Changes to a minibinder for a helix-turn-helix transcriptional regulator

Target, a helix-turn-helix transcriptional regulator from Saprospirales (possibly one domain of it): MKSFNENFDPVFLSDNIRSLRKLRNWSQEELAQKIGLNRGNIASYEKGTAEPKICNLLKLAQLFGVSIFDLTGKDLRNGEEGAQLAVVGPFSMQDQERLQALVTRFKELEKVVESIYNCHCFNMKHTDDPDKDLQTLNLHFEQLHQVTHALLKSHQNLLDFVQEKCLGQSRPEE

Starting binder: MRFGRRIILQLIEAEEEADKLLEKLIEFAKRAKKLIKNPKFRREYAELIKEVRREVRRRRRRRR

Predicted starting complex, target first:
Amino acid sequence: MKSFNENFDPVFLSDNIRSLRKLRNWSQEELAQKIGLNRGNIASYEKGTAEPKICNLLKLAQLFGVSIFDLTGKDLRNGEEGAQLAVVGPFSMQDQERLQALVTRFKELEKVVESIYNCHCFNMKHTDDPDKDLQTLNLHFEQLHQVTHALLKSHQNLLDFVQEKCLGQSRPEE
Amino acid sequence: MRFGRRIILQLIEAEEEADKLLEKLIEFAKRAKKLIKNPKFRREYAELIKEVRREVRRRRRRRR
């Protein structure tokens, strides 16, 4: 059985940045100037000794005309996905649609979890003298619900953080 | 503040954890249905199982 995530690829980001920069015949200094950094930052990103924070990663994706998901998750070195450089200006509609889909899926998950929790809590209130197996199930359910709440809160916080960064960059309102 | 690649990766990983959670909720609802004697409550768990399975199918279609 394959191990979860242990075969997860190394960071593509450093190689992608270098490859996309060279494709445009830009020096490291020219790239740095275009996104408001210094050459040393770009050199570090391309060597993999430092990584851009979310704001600079968004600027890089916008400047290169690639999806932020592709910039971080696909191998773009040989021009295979780089040939899609015509895909779109800043923080693409594709990225916004993926983010909105993630928000929607998370809200549906939250609704389902709360429905089960509320149903079970009500049923247990109306169950007299639960036997040992049901008592054990209730303990496991409370633990599952606590883990679920922690996951939902963590995911909401992450989505809110990304939405704030994306909205501040994209200006999606009319 | 946070490294951008890590944030994107965390969003992807959270979706995988959500899928595991849905499977655990199905297992829980099946066990509750077996242990609870009230027929009205048993029907409610059966409906919840169907609802969760619909969500699992929706998420599979979207993850491609």

All structures and binding outcomes described here were predicted by computation, and none was measured in a laboratory.

1. The swaps F28→V and A32→G, in the binder's first helix, gave a predicted loss against the starting design, which remained the reference for comparison. F28 had rested against target L137, F141 and L144, whereas the shorter valine missed L144. Position 32 only grazed the target with either residue. Lost packing may have mattered, as may glycine's tendency to loosen a helix.

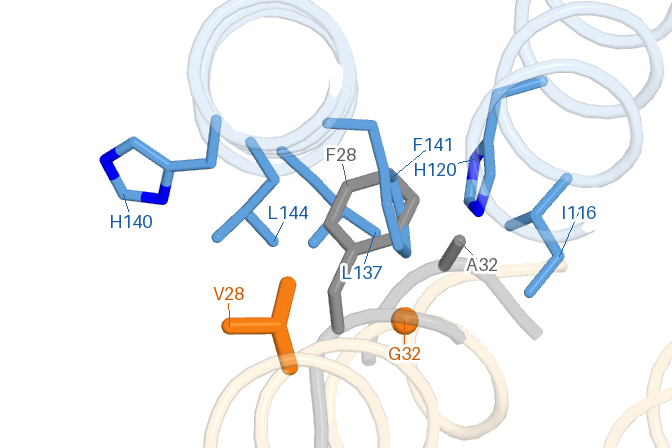
F28→V and A32→G near target L137, F141 and L144, with old side chains in gray, new ones in orange and target residues in blue. These views use one predicted model apiece and draw its polar contacts as dashes; the description keeps to bonds found in a majority of the models.

2. A18→E, also in the first helix, brought a large predicted gain and became the reference. Alanine had only brushed target L109. Glutamate lay against L109 and H155 and hydrogen-bonded to the histidine, as did neighboring binder residue E17. Its methylene groups probably suited the leucine while its carboxylate found a polar partner.

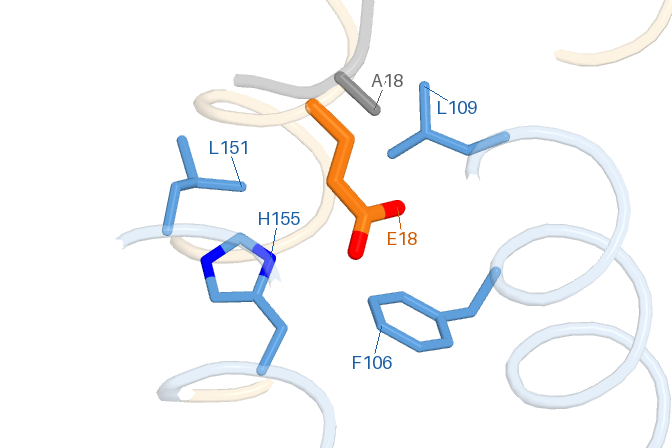
A18→E with target F106, L109, L151 and H155.

3. With F28→I, the mutant ranked far lower in the prediction and was dropped. Isoleucine kept target L137 and F141 and touched L144, but lost the ring's contacts with I116 and H120. Since this swap came alone, it suggested that a branched hydrophobic side chain could not fill the space as an aromatic ring did.

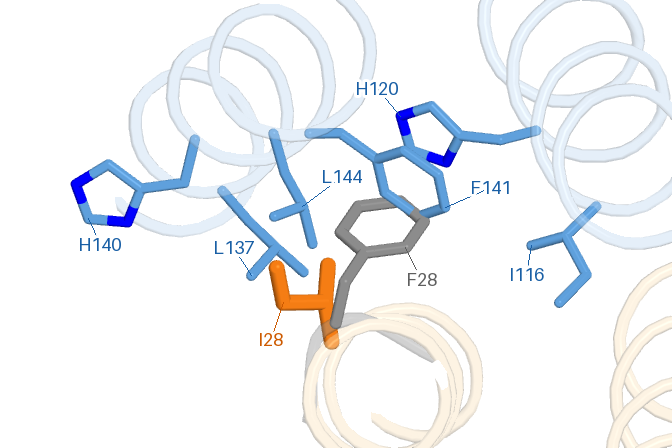
F28→I among target I116, H120, L137, F141 and L144.

4. L25→H and E55→F together came out ahead in the prediction, giving a new reference. In the first helix, histidine kept leucine's contact with target I116 and added L144 and T148. In the second, E55 had sat near the like-charged target E108, and phenylalanine instead lay against E108, L109 and V112. Relief of repulsion and broader packing were both plausible causes, but neither swap was tested alone.

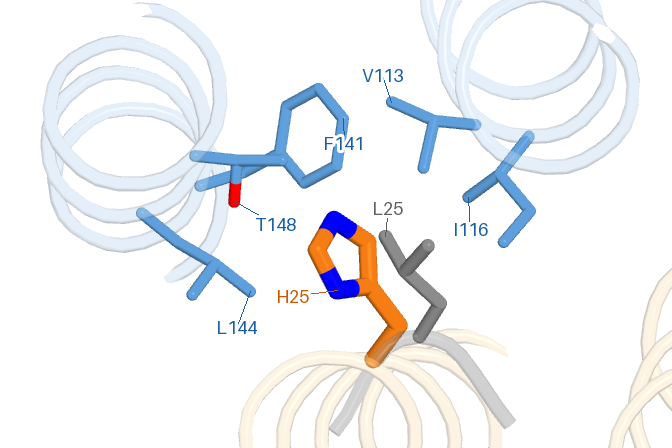
L25→H with target I116, F141, L144 and T148.

5. M1→I left the predicted ranking about level and was not kept. Methionine, at the binder's N-terminus, had made no lasting contact, and isoleucine merely skimmed target K53 and I54. This position appeared to contribute little.

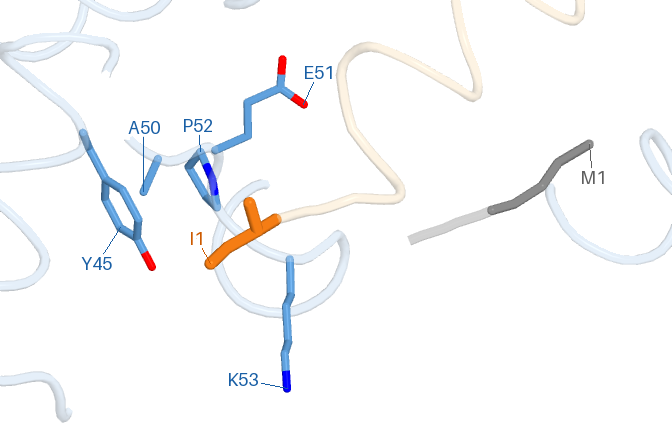
M1→I near target E51, P52 and K53, with the old binder laid onto the new pose.

6. The mutant carrying E18→L was much less likely to bind, by the model, and was discarded. Leucine touched target L109 and L152 but gave up F106 and H155, including the hydrogen bond. Both alanine and leucine had now fared far worse than glutamate, pointing to a need for a polar tip that could reach H155.

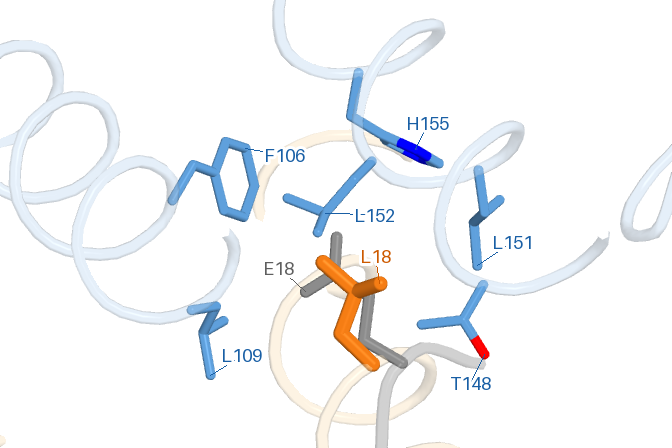
E18→L with target F106, L109, L152 and H155.

7. Y45→H, in the second helix, produced a predicted loss, so tyrosine stayed. It had hydrogen-bonded to target H120 and N123, whereas histidine only leaned on C119. The smaller ring was also polar, but apparently lacked the reach or geometry to make those bonds.

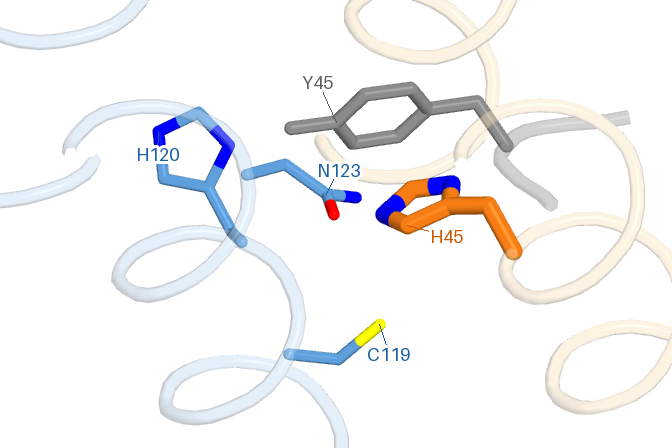
Y45→H with target C119, H120 and N123.

8. R31→A made no appreciable difference to the prediction, and the reference stood. At this position, late in the first helix, alanine touched target L137 as arginine had. The long side chain and its charge seemed dispensable.

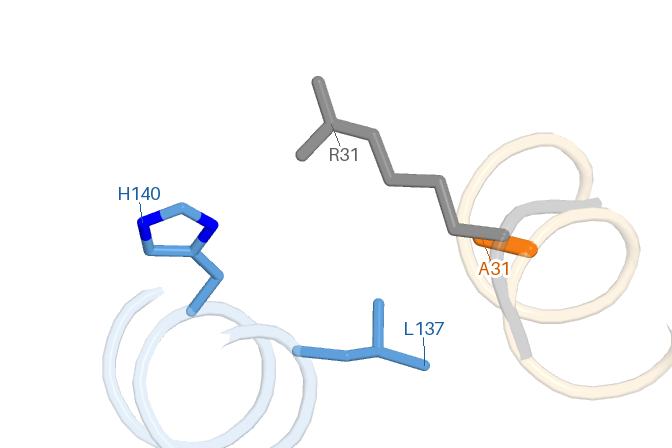
R31→A beside target L137 and H140.

9. The first-helix pair L11→N and A14→L ranked higher in the prediction and was adopted as the reference. L11 had contacted target L158, while asparagine met L102 and hydrogen-bonded to H155. Position 14 stayed against H155, now with a larger side chain. The binder also settled differently, with E18 gaining target L151 and L152 and E17 losing its bond to H155. The gain could not be assigned to either swap alone.

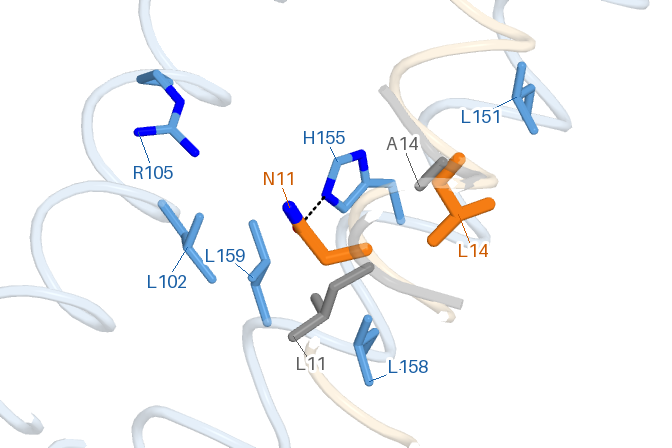
L11→N and A14→L near target L102, H155 and L158, with the old binder laid onto the new pose.

10. For Q10→E with R31→K, the predicted outcome was essentially unchanged, and neither was retained. In the first helix, Q10 had scarcely reached target L158. Glutamate contacted K53, I54 and L158 and hydrogen-bonded to the I54 backbone, while lysine preserved position 31's contact with L137. The added contacts did not translate into an advantage.

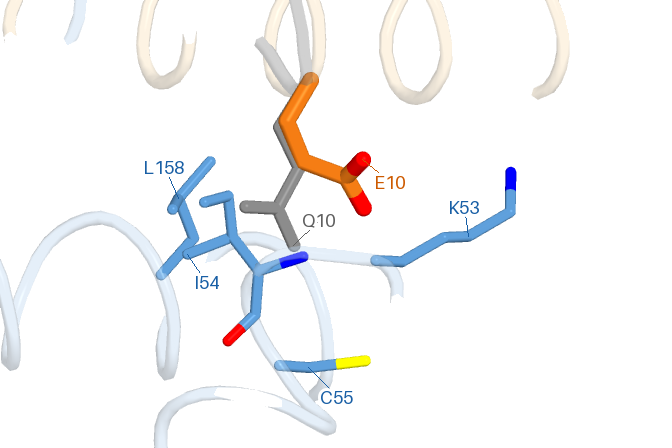
Q10→E near target K53, I54 and L158, with the old binder laid onto the new pose.

11. A large predicted loss followed L14→N and F41→Y, which were set aside. Asparagine lost leucine's contact with target H155 and only grazed R105. In the second helix, tyrosine kept target N123 and H126 but lost F122. The binder moved, and its N11 no longer bonded to H155. Either increase in polarity might have disturbed the fit.

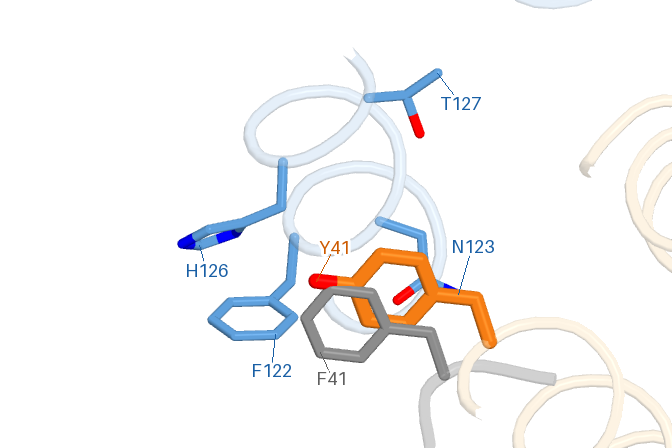
F41→Y with target F122, N123, H126 and T127.

12. N11→Y with Y45→E came out behind in the prediction and was not carried forward. Tyrosine at 11 spread over target L102, H155 and L158 without asparagine's hydrogen bond. Glutamate at 45 bonded to target N123 instead of H120, and the binder's placement changed. Losing either histidine bond could have contributed.

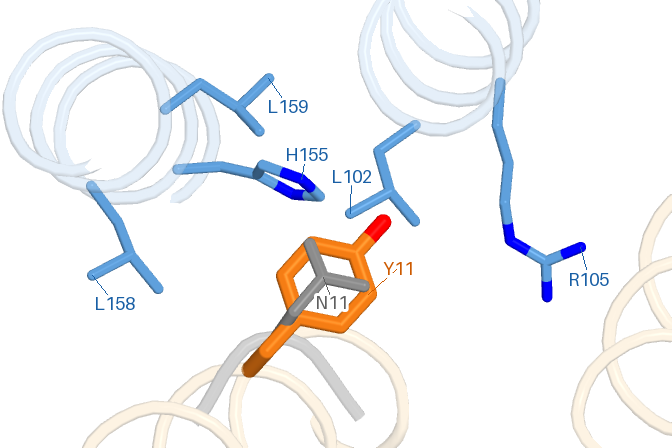
N11→Y with target L102, H155 and L158.

13. The mutant with L21→F and F28→G ranked far lower by the model, leaving the reference in place. In the first helix, L21 had fitted against target V147, T148 and L151, and F28 against L137, H140, F141 and L144. The mutant could not be placed reliably, so its contacts were unknown. Removing the ring at 28 was a likely cause, given the earlier swaps there, though crowding at 21 was also possible.

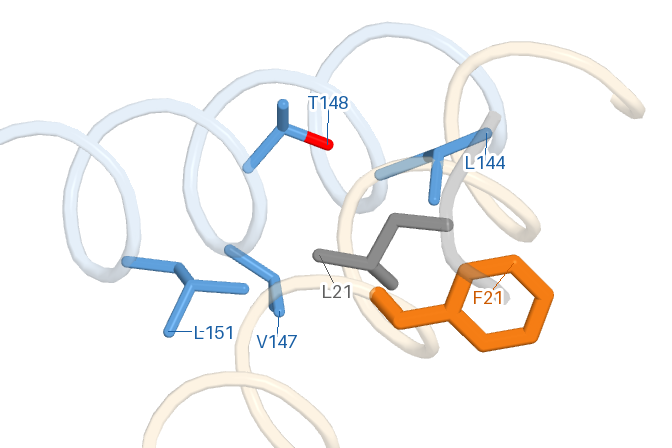
L21→F near target V147, T148 and L151, with the mutant laid onto the earlier design's pose.

14. Y45→K and R62→P led to a large predicted loss and were abandoned. Y45's hydrogen bond to target H120 and R62's salt bridge to target E108 both disappeared, and neither replacement held a contact as the binder changed position. Proline may also have distorted the end of the second helix.

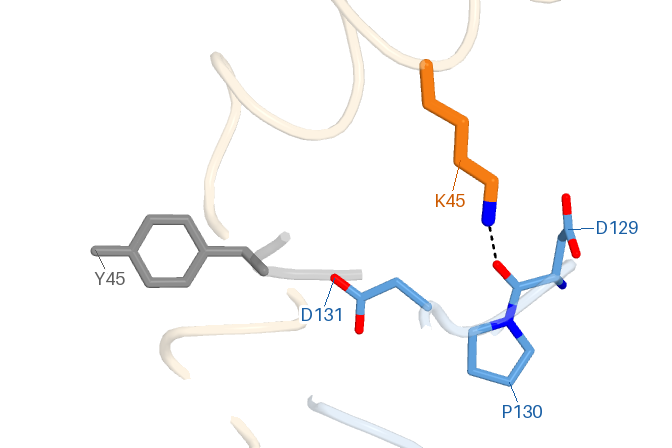
Y45→K with target D129, P130 and D131, with the old binder laid onto the new pose.

15. R2→S with N11→S ranked about even in the prediction, so the reference was kept. In the N-terminal loop, arginine had lacked a stable partner, and serine just brushed target D95. Serine at 11 reproduced asparagine's contact with target L102 and its bond to H155, suggesting that either small polar residue could serve.

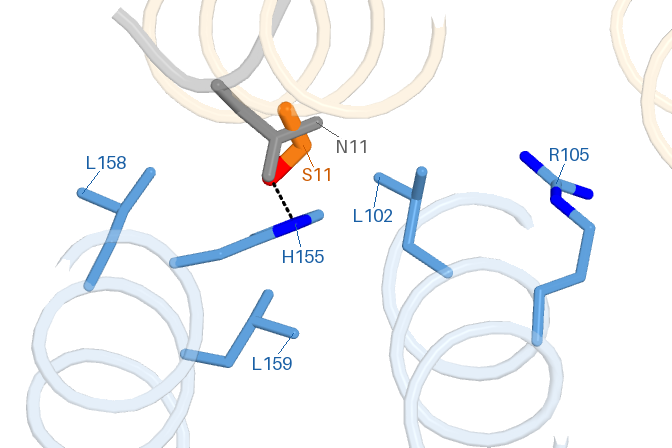
N11→S with target L102, H155 and L158.

16. H25→V with Y45→L made the mutant far less likely to bind, by the model, and was rejected. In the reference, H25 lay against target I116, F141 and L144 and hydrogen-bonded to T148, while Y45 bonded to target H120. No trustworthy arrangement emerged for the mutant. Neither new side chain could form such bonds, a possible explanation, although leucine at 25 had supported an interface earlier.

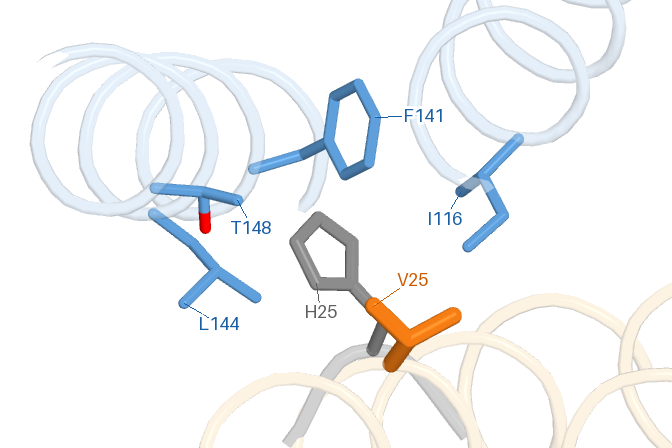
H25→V near target I116, F141, L144 and T148, with the mutant laid onto the earlier design's pose.

17. I36→L and R59→N fell behind in the prediction and were not adopted. In the loop between the binder's helices, leucine maintained isoleucine's contact with target L134. In the second helix, asparagine touched target R105 instead of L109. Binder E18 even gained a salt bridge to R105, so the contacts offered no clear explanation.

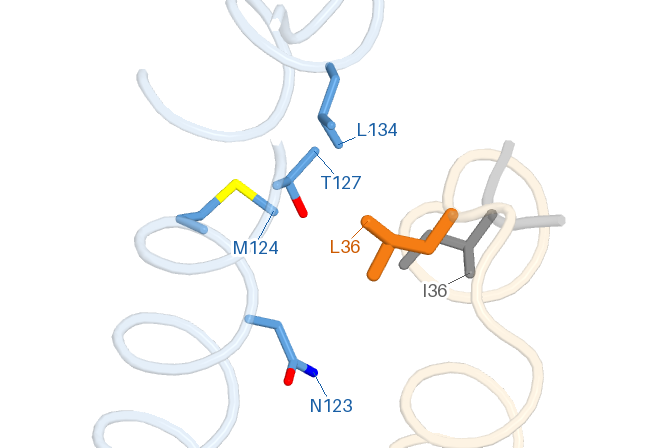
I36→L with target N123, M124, T127 and L134.

18. The prediction for F28→Y with L35→I was close to that for the reference, which stayed. Tyrosine preserved the ring's contacts with target L137, H140, F141 and L144. At the end of the first helix, isoleucine kept target D133 and L134 but lost L137. The result supported the inference that position 28 needed an aromatic ring and could tolerate a hydroxyl.

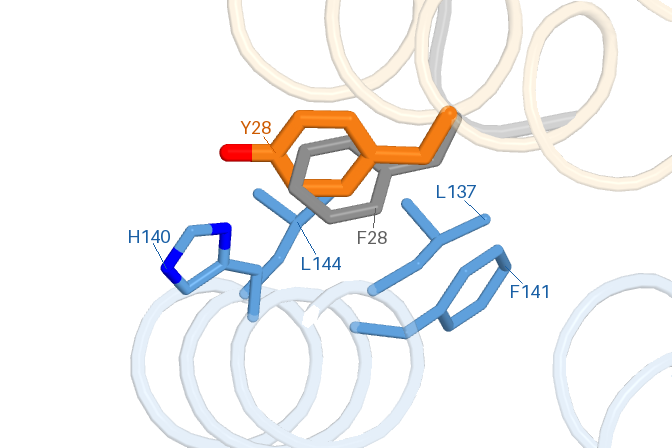
F28→Y among target L137, H140, F141 and L144, with the old binder laid onto the new pose.

19. G4→M yielded neither a clear predicted gain nor a loss and was left out. Near the start of the first helix, glycine had hardly reached target F69, whereas methionine lay against R98 and L99. Extra packing at this end of the interface seemed to matter little.

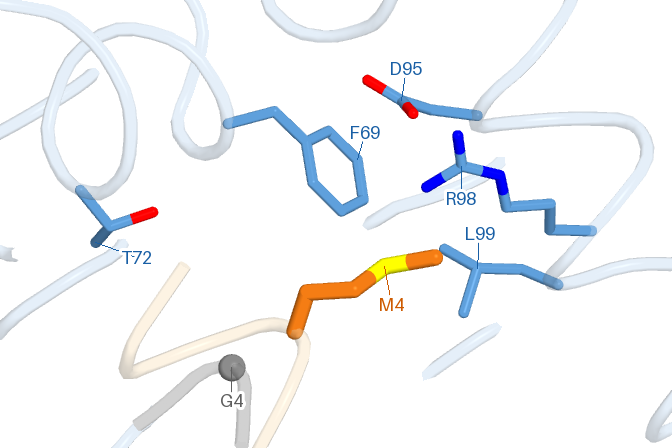
G4→M with target F69, R98 and L99.

The best design overall was mutant 9, which carried L11→N, A14→L, A18→E, L25→H and E55→F. It ranked far above the start in the prediction, and its interface was modelled with confidence.

Final binder: MRFGRRIILQNIELEEEEDKLLEKHIEFAKRAKKLIKNPKFRREYAELIKEVRRFVRRRRRRRR

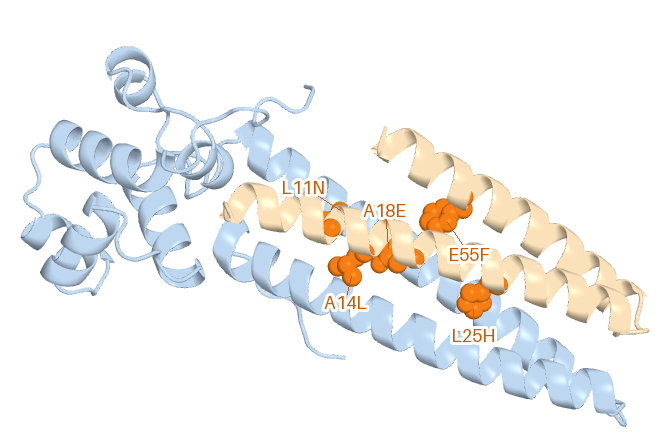
The whole final complex, with the target in pale blue, the binder in pale orange and side chains that differ from the start as orange spheres.

The predictions favored two binder helices combining hydrophobic packing with well-placed bonds to the target's histidines. Single swaps gave the firmest evidence for three positions: glutamate at 18 to pair with target H155, an aromatic ring at 28 against target L137, H140, F141 and L144, and tyrosine at 45 to reach target H120.

Paired swaps gave less certain support for asparagine or serine at 11 and leucine at 14, all facing target H155, for histidine at 25 near target T148, and for phenylalanine at 55 over target E108, L109 and V112. The modelled interface also included binder L21 and F41, and salt bridges from binder E15 to target R105 and from binder R62 to target E108. Positions 1, 2, 4, 10 and 31 tolerated the changes tried.

The predictions argued against a small or aliphatic residue at 28, a purely hydrocarbon side chain at 18, and the replacements tried for Y45. More tentatively, they disfavored an acidic residue at 55, beside target E108, and proline in place of R62.